# Shaping a minibinder against a Nudix hydrolase domain

The target is a Nudix hydrolase domain-containing protein from Pseudomonadota bacteria. The site combines an exposed β-strand with a neighbouring helix that presents both acidic and hydrophobic side chains.

Target sequence: MLGPALTTFIKKALMRTRPASRLLIMSPDQRLLLFRFTHRDDALAGRSYWATPGGGVEDGESFSEAALRELREETGIVRASPGPEVAQRTFTMLLPNGETVLADERFFIIHVDHEETDFSGWSANEKRVIHDHRWWSQEALALARETIYPRELLLELMSAR

Starting minibinder, 63 residues: IAQLRAIGLSEDEITEILDRLERRGKPARVRYRADDGSLIRAFLDRDGELTVQRIPAEALRRR

Modelled complex:
């Protein structure tokens, strides 16, 4: 039987990295599109937060390709390039399925011509957990009492444009 | 530690960041300029959970 210390070591050594691309979608009015996630019947049950559009990188996909795919799927917007990566975050993240992973998130800024978006392309899972969207000014984002993930980085990147 | 390695820091850079976090305790925040010019921010919360942010040198230039 494996001891507790050895079992913990094996779990840490087996933690997979989950690559993801995140989108700072900026309107001409300098507002950032965020989605509101509300979890009810998965490992994150009871959590509600605002976060950027985006998602996991699929097999055979680059971070840039995932950014463009998620942009199309979540907003209907098509681009040839997402531009350069503007930030990276790494942290331990609990997934809805209960798995803990090392998140590796890469951020891209997408400037759009208007705030009208097409949400018909959301996956079944997205339709289940995404309950709202909002275009946030920098001031509103700074002052909001809701959980916004990751607030401070988003504020910084909005200022850098 | 894994968060720092995932962003591609050298072992010397990782050691320096960890030393600074240890001296500050929990919670702690450290800003570090990586050898490639990137800005690294390491956040250690009260429970010992580490979040790392990297802003590439190119993204630090304002337009």
């Amino acid at each position: 039987m494996l001891g507790p210390a050895l079992t913990t070591f094996i779990k840490k050594a087996l933690m997979r990295t989950r690559p993801a691309s995140r989108l700072l979608i900026m309107s001409p009015d300098q507002r950032l599109l965020l989605f509101r996630f509300t979890h009810r019947d998965d490992a994150l049950a009871g959590r509600s937060y605002w976060a950027t559009p985006g998602g996991g990188v699929e097999d055979g996909e680059s971070f840039s390709e995932a950014a463009l795919r998620e942009l199309r799927e979540e907003t209907g917007i098509v681009r040839a390039s997402p531009g350069p990566e503007v930030a990276q975050r790494t942290f331990t993240m609990l997934l809805p399925n209960g798995e803990t992973v090392l998140a590796d998130e890469r951020f891209f800024i997408i400037h759009v011509d208007h705030e009208e978006t097409d949400f018909s392309g959301w996956s079944a899972n997205e339709k289940r957990v995404i309950h709202d969207h909002r275009w946030w000014s920098q001031e509103a984002l700074a002052l909001a009492r809701e959980t916004i993930y990751p607030r401070e980085l988003l504020l910084e990147l909005m200022s850098a444009r | 530690i894994a968060q720092l390695r995932a962003i591609g820091l050298s072992e010397d850079e990782i050691t320096e960041i960890l030393d600074r976090l240890e001296r500050r305790g929990k919670p702690a925040r450290v800003r570090y300029r990586a050898d490639d010019g990137s800005l690294i921010r390491a956040f250690l919360d009260r429970d010992g959970e580490l979040t790392v942010q990297r802003i590439p040198a190119e993204a630090l230039r304002r337009r």

The target strand runs from Val86 to Thr92, and the helix carries Glu152, Leu153, Glu156 and Leu157. The binder pairs its third strand with the target strand and lays its first helix alongside. Residues numbered 85 and above are the target's, and lower numbers are the binder's unless stated otherwise.

Every structure and binding effect here is computed, not measured. Each candidate is made from and compared with the template, the best design so far.

## 1. Positions 29, 52 and 53

The first candidate changes arginine 29 to asparagine, valine 52 to alanine and glutamine 53 to lysine. Arg29 forms a salt bridge with target Glu152, Val52 pairs its backbone with Thr90, and Gln53 rests against Arg89 and Leu153.

Predicted affinity falls sharply. The backbone pairing survives, but the salt bridge is gone and Lys53 only grazes the target. The lost bridge and a positive charge near Arg89 are both plausible causes.

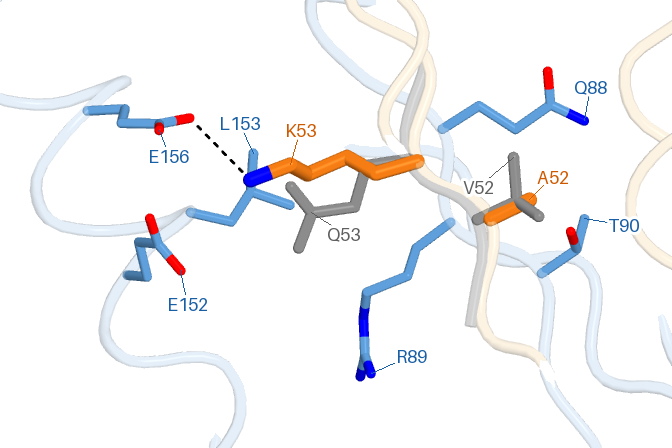
Glutamine 53 to lysine and valine 52 to alanine near target Arg89, Thr90 and Leu153, with old side chains gray, new ones orange and target residues blue. Dashes in these pictures mark polar contacts in a single prediction; some don't hold up in repeat predictions, and the text doesn't count them.

## 2. Positions 52 and 54

Next come valine 52 to isoleucine and arginine 54 to lysine. Both residues pair with the target backbone, and Arg54 also bridges to Glu85 and packs and hydrogen-bonds against Gln88.

The candidate scores far below the template. Lys54 keeps only the backbone bond, and although Glu49 gains a hydrogen bond to Thr92, Gln3 loses its backbone bond to Thr90. Positive charge alone seems a poor substitute for arginine's flat guanidinium group.

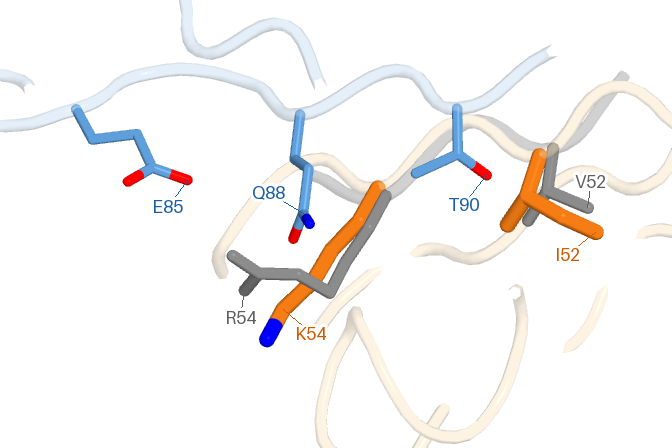
Arginine 54 to lysine and valine 52 to isoleucine, with target Glu85, Gln88 and Thr90.

## 3. Positions 43, 53 and 63

This candidate takes phenylalanine 43 to tryptophan, glutamine 53 to leucine and arginine 63 to asparagine. Phe43 brushes Glu152, Gln53 contacts Arg89 and Leu153, and Arg63 has no stable partner.

The modelled interface deteriorates. Leu53 keeps Leu153 but loses Arg89, while Trp43 and Asn63 make only glancing contacts. The cost cannot be assigned to one mutation.

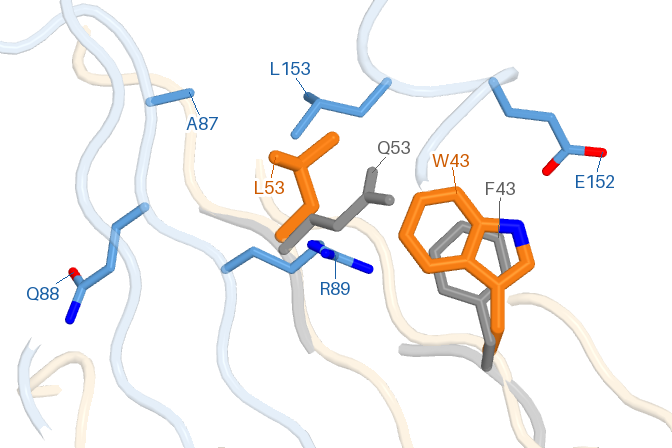
Glutamine 53 to leucine and phenylalanine 43 to tryptophan, with target Arg89, Glu152 and Leu153.

## 4. Positions 7 and 43

Here the mutations are isoleucine 7 to valine and phenylalanine 43 to leucine. Ile7 sits against target Gln88 and Thr90, and Phe43 lies just within reach of Glu152.

Predicted affinity rises, and this becomes the template. Val7 keeps both contacts, Leu43 has none, and Ala6 now packs against Thr90 and makes a backbone hydrogen bond to Gln88. Smaller side chains may let the first helix settle closer, though either mutation could be responsible.

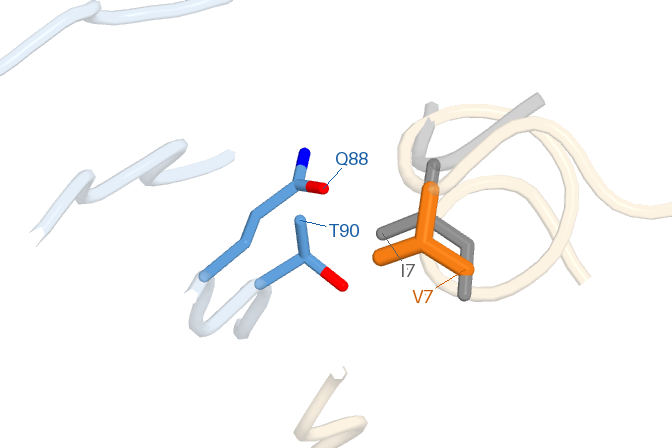
Isoleucine 7 to valine, with target Gln88 and Thr90.

## 5. Positions 3 and 63

Two amides go in: glutamine 3 to asparagine and arginine 63 to asparagine. Gln3 makes a backbone hydrogen bond to Thr90 and packs against Thr90 and Leu102, while Arg63 skims Ala160.

The predicted effect is negative. Asn3 retains the bond but not the packing, probably because it is one carbon shorter. Asn63, which loses the light contact, also appeared in candidate 3 and may share the cost.

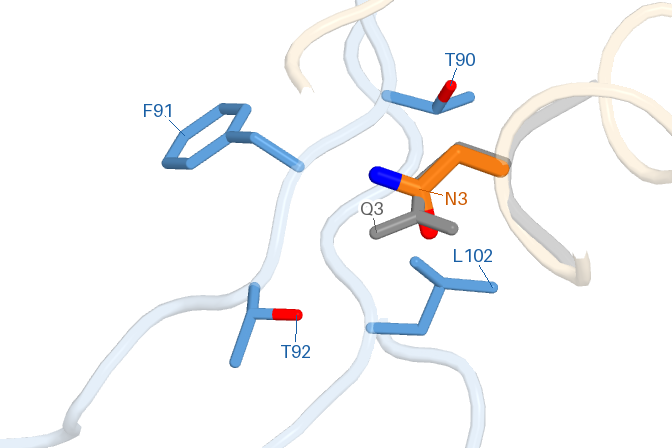
Glutamine 3 to asparagine, with target Thr90, Thr92 and Leu102.

## 6. Positions 49 and 51

On the pairing strand, the changes are glutamate 49 to lysine and threonine 51 to asparagine. Glu49 lightly touches target Thr92, and Thr51 lies against Phe91.

Predicted affinity is lower. Lys49 loses touch with the target, while Asn51 still meets Phe91. The contacts explain little, although β-branched threonine generally suits a strand better than asparagine.

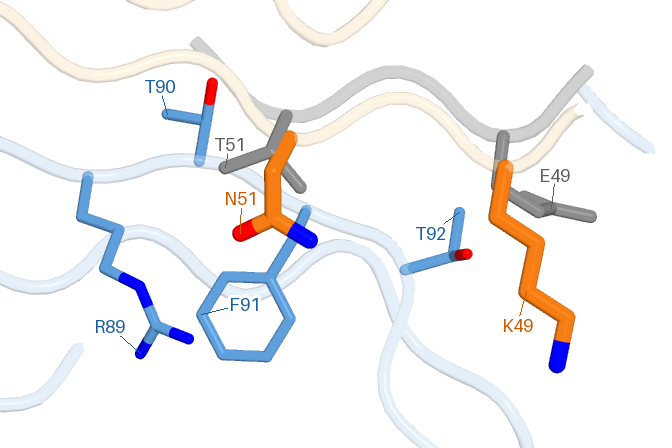
Threonine 51 to asparagine and glutamate 49 to lysine, with target Phe91 and Thr92.

## 7. Positions 49 and 50

Two aromatics follow: glutamate 49 to tryptophan and leucine 50 to phenylalanine. The original residues only skim the target, Glu49 at Thr92 and Leu50 at Thr90 and Phe91.

The modelled interface deteriorates badly, even though Trp49 packs against Thr92 and Phe50 keeps light contacts. No lost contact accounts for this. The rings may disturb how the binder's strand sits.

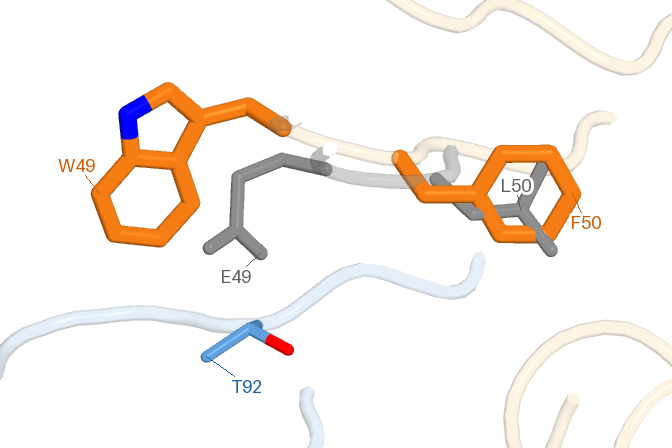
Leucine 50 to phenylalanine and glutamate 49 to tryptophan, with target Thr92.

## 8. Positions 41, 59 and 62

This candidate combines arginine 41 to isoleucine, alanine 59 to valine and arginine 62 to leucine. Arg41 bridges to target Glu156, Ala59 touches Val86, and Arg62 makes no lasting contact.

It scores above the template and replaces it. Ile41 has no stable contact, but Arg31 takes over the bridge to Glu156, and Ile55 now reaches Leu157. Val59 sits against Val86, and Leu62 grazes Ala160 and Arg161. Fuller hydrophobic packing is a likely reason, though no single mutation can be credited.

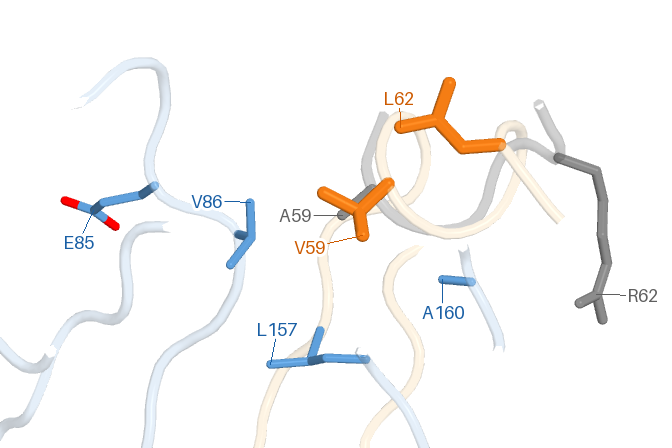
Alanine 59 to valine and arginine 62 to leucine, with target Val86, Leu157 and Ala160.

## 9. Positions 3 and 54

Now come glutamine 3 to histidine and arginine 54 to asparagine. Gln3 contacts target Thr90, Thr92 and Leu102, and Arg54 holds Gln88 through both backbone and side chain.

Predicted affinity is much lower. His3 preserves the glutamine's contacts and adds Phe91, but Asn54 keeps only the backbone bond, and Ala6 slips off Thr90. As in candidate 2, suspicion falls on the missing arginine.

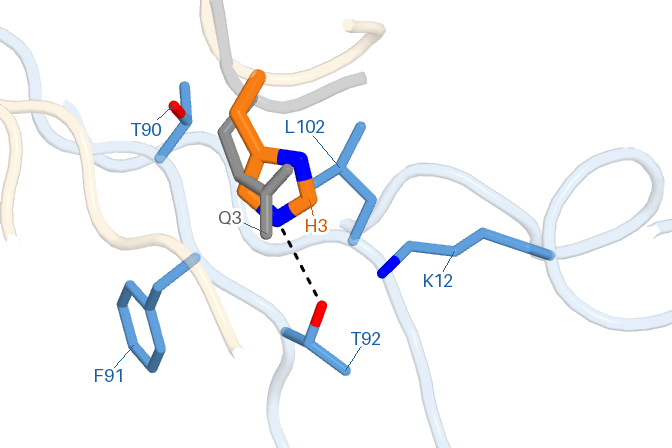
Glutamine 3 to histidine, with target Thr90, Phe91, Thr92 and Leu102.

## 10. Positions 31 and 62

The mutations are arginine 31 to proline and leucine 62 back to arginine. Arg31 supplies the bridge to Glu156, and Leu62 brushes Ala160 and Arg161.

Predicted affinity is essentially unchanged, so the template stays. The bridge disappears, as does the contact of Ile55 with Leu157, and Arg62 just reaches Ala160. Neither lost contact appears essential.

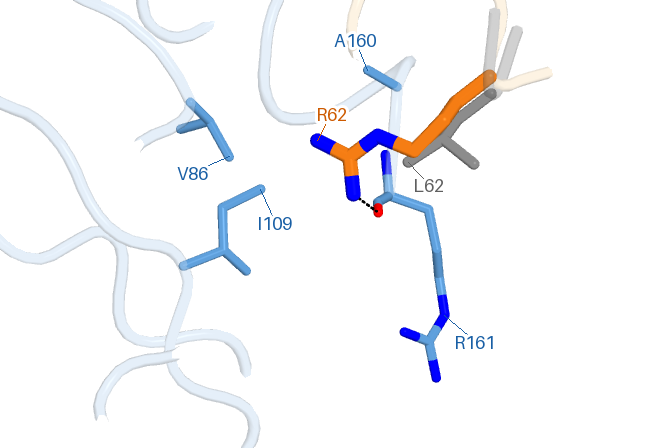
Leucine 62 to arginine, with target Val86, Ala160 and Arg161.

## 11. Positions 6, 38 and 53

This one carries alanine 6 to lysine, serine 38 to alanine and glutamine 53 to leucine. Ala6 contacts Gln88 and Thr90, Ser38 has no steady partner, and Gln53 meets Arg89 and Leu153.

It scores level with the template. Lys6 extends to Leu102 and Asp104, Leu53 keeps both partners, and Leu53 and Leu43 reach Glu152. Arg54 loses its side-chain hold on Gln88, so gains and losses may cancel. Leucine at 53 is evidently tolerable in this setting.

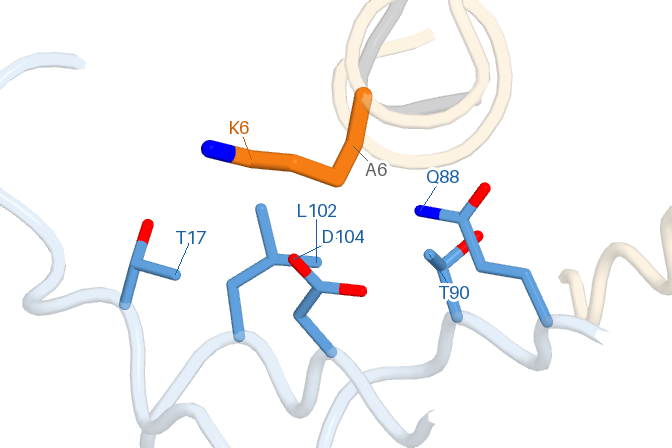
Alanine 6 to lysine, with target Thr90, Leu102 and Asp104.

## 12. Positions 3, 6 and 24

Next are glutamine 3 to glutamate, alanine 6 to lysine and arginine 24 to glutamine. Gln3 and Ala6 flank target Thr90, while Arg24 makes no stable contact.

The predicted effect is neutral. Glu3 keeps the hydrogen bonds and packing and adds Phe91, Lys6 again reaches Leu102 and Asp104, and Pro56 leaves Val86. Glutamate probably passes because it matches glutamine's length and shape.

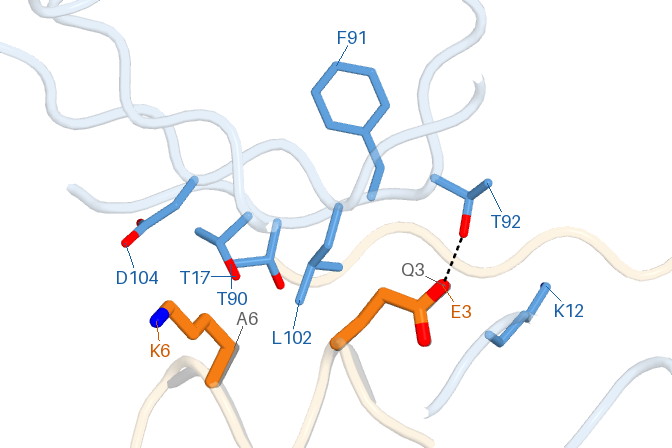
Glutamine 3 to glutamate and alanine 6 to lysine, with target Thr90, Thr92, Leu102 and Asp104.

## 13. Positions 3, 7 and 54

This candidate changes glutamine 3 to isoleucine, valine 7 to alanine and arginine 54 to alanine. Gln3 hydrogen-bonds to Thr90 and Thr92, and both Val7 and Arg54 lean on Gln88.

Predicted affinity falls steeply. Ile3 packs but loses the bond to Thr92, Ala7 hardly reaches Gln88, and Ala54 keeps only backbone pairing. Uncovering Gln88 from two sides probably outweighs a new contact between Ile41 and Glu152.

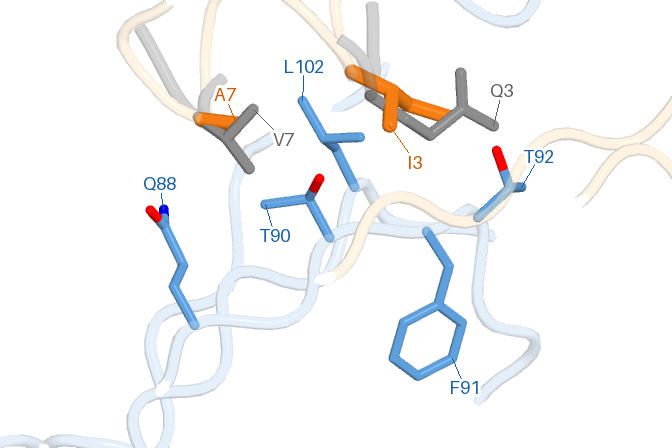
Glutamine 3 to isoleucine and valine 7 to alanine, with target Gln88, Thr90 and Thr92.

## 14. Positions 2 and 54

Here alanine 2 to leucine accompanies arginine 54 to asparagine. Ala2 grazes Leu102, and Arg54 packs and hydrogen-bonds against Gln88.

The candidate scores below the template. Leu2 finds the target's Lys12, but Asn54 again retains just the backbone bond. Every replacement of Arg54 has come with a predicted loss, which suggests the arginine matters, although it is never mutated alone.

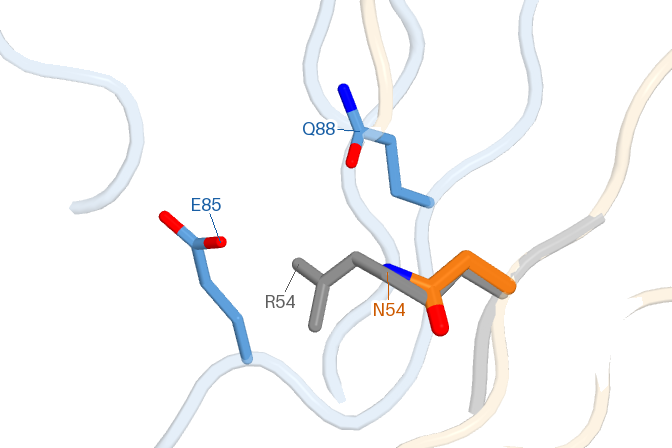
Arginine 54 to asparagine, with target Glu85 and Gln88.

## 15. Positions 15, 26 and 31

The changes are threonine 15 to arginine, lysine 26 to proline and arginine 31 to proline. Only Arg31 has a steady partner, target Glu156.

Predicted affinity holds about steady. None of the new residues engages the target, and Ile55 again leaves Leu157. As in candidate 10, the bridge seems dispensable, perhaps because exposed charges are already well solvated.

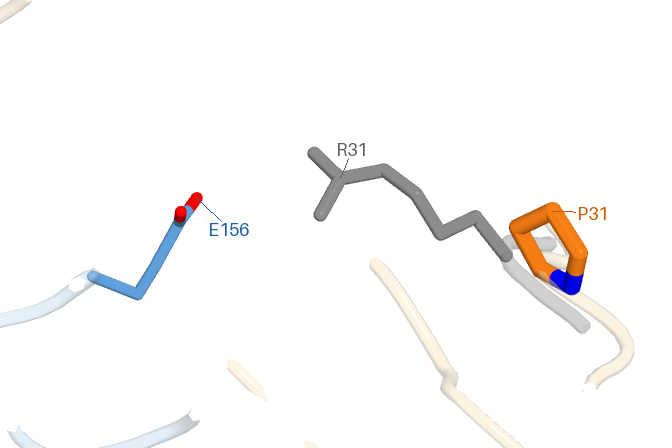
Arginine 31 to proline, with target Glu156.

## 16. Positions 7, 53 and 62

This candidate brings valine 7 to threonine, glutamine 53 to isoleucine and leucine 62 to methionine. Val7 contacts Gln88, Gln53 meets Arg89 and Leu153, and Leu62 skims Ala160 and Arg161.

The modelled interface is about as good as before. Thr7, similar in shape to valine, keeps Gln88, Ile53 adds Glu152, and Met62 loses contact. Leu39 and Ile41 reach Glu156 and Leu43 reaches Glu152, but Ile55 leaves Leu153 and Pro56 leaves Val86. The packing seems merely redistributed.

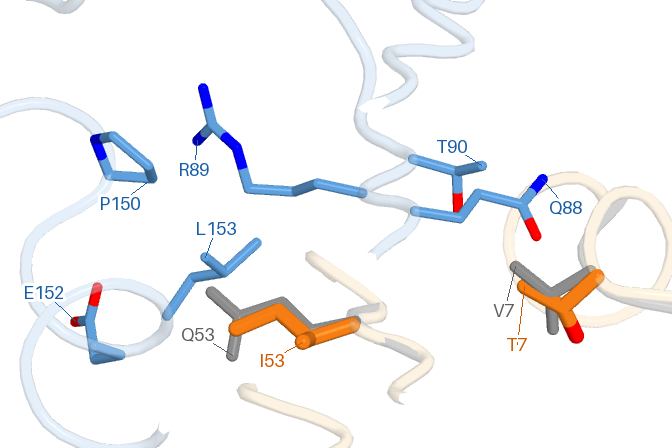
Glutamine 53 to isoleucine and valine 7 to threonine, with target Gln88, Arg89, Glu152 and Leu153.

## The final design

Candidate 8 is the best overall, carrying Val7, Ile41, Leu43, Val59 and Leu62. Its predicted affinity is far higher than the starting design's, and its interface is modelled with confidence.

Final sequence: IAQLRAVGLSEDEITEILDRLERRGKPARVRYRADDGSLIIALLDRDGELTVQRIPAEVLRLR

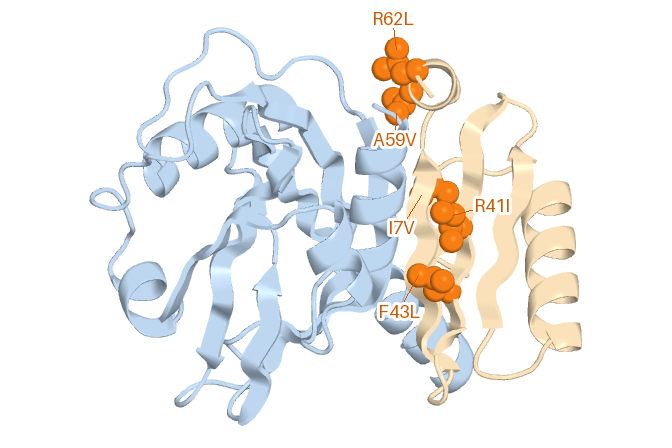
The final complex, with the target pale blue, the binder pale orange and side chains that differ from the start as orange spheres.

## What the target wants

The predictions favor a strand that pairs with target Gln88 and Thr90 through binder positions 54 and 52. Arginine at 54 is the most consistent side-chain preference, with lysine, asparagine and alanine all accompanying losses. On the first helix, they favor glutamine or glutamate at 3, long enough to reach Thr92 and Leu102, and valine or threonine at 7 against Gln88. Position 6 accepts alanine or lysine.

Against target Arg89 and Leu153, position 53 can take glutamine, leucine or isoleucine. The best model places Ile55 on Leu153 and Leu157, Pro56 and Val59 on Val86, and Thr51 on Phe91. Arg29's bridge to Glu152 looks worth keeping, whereas Arg31's to Glu156 appears optional.

The predictions also argue against paired aromatics at 49 and 50, lysine at 49 or 53, and asparagine at 3, 51 or 63, though each was tried only alongside other mutations.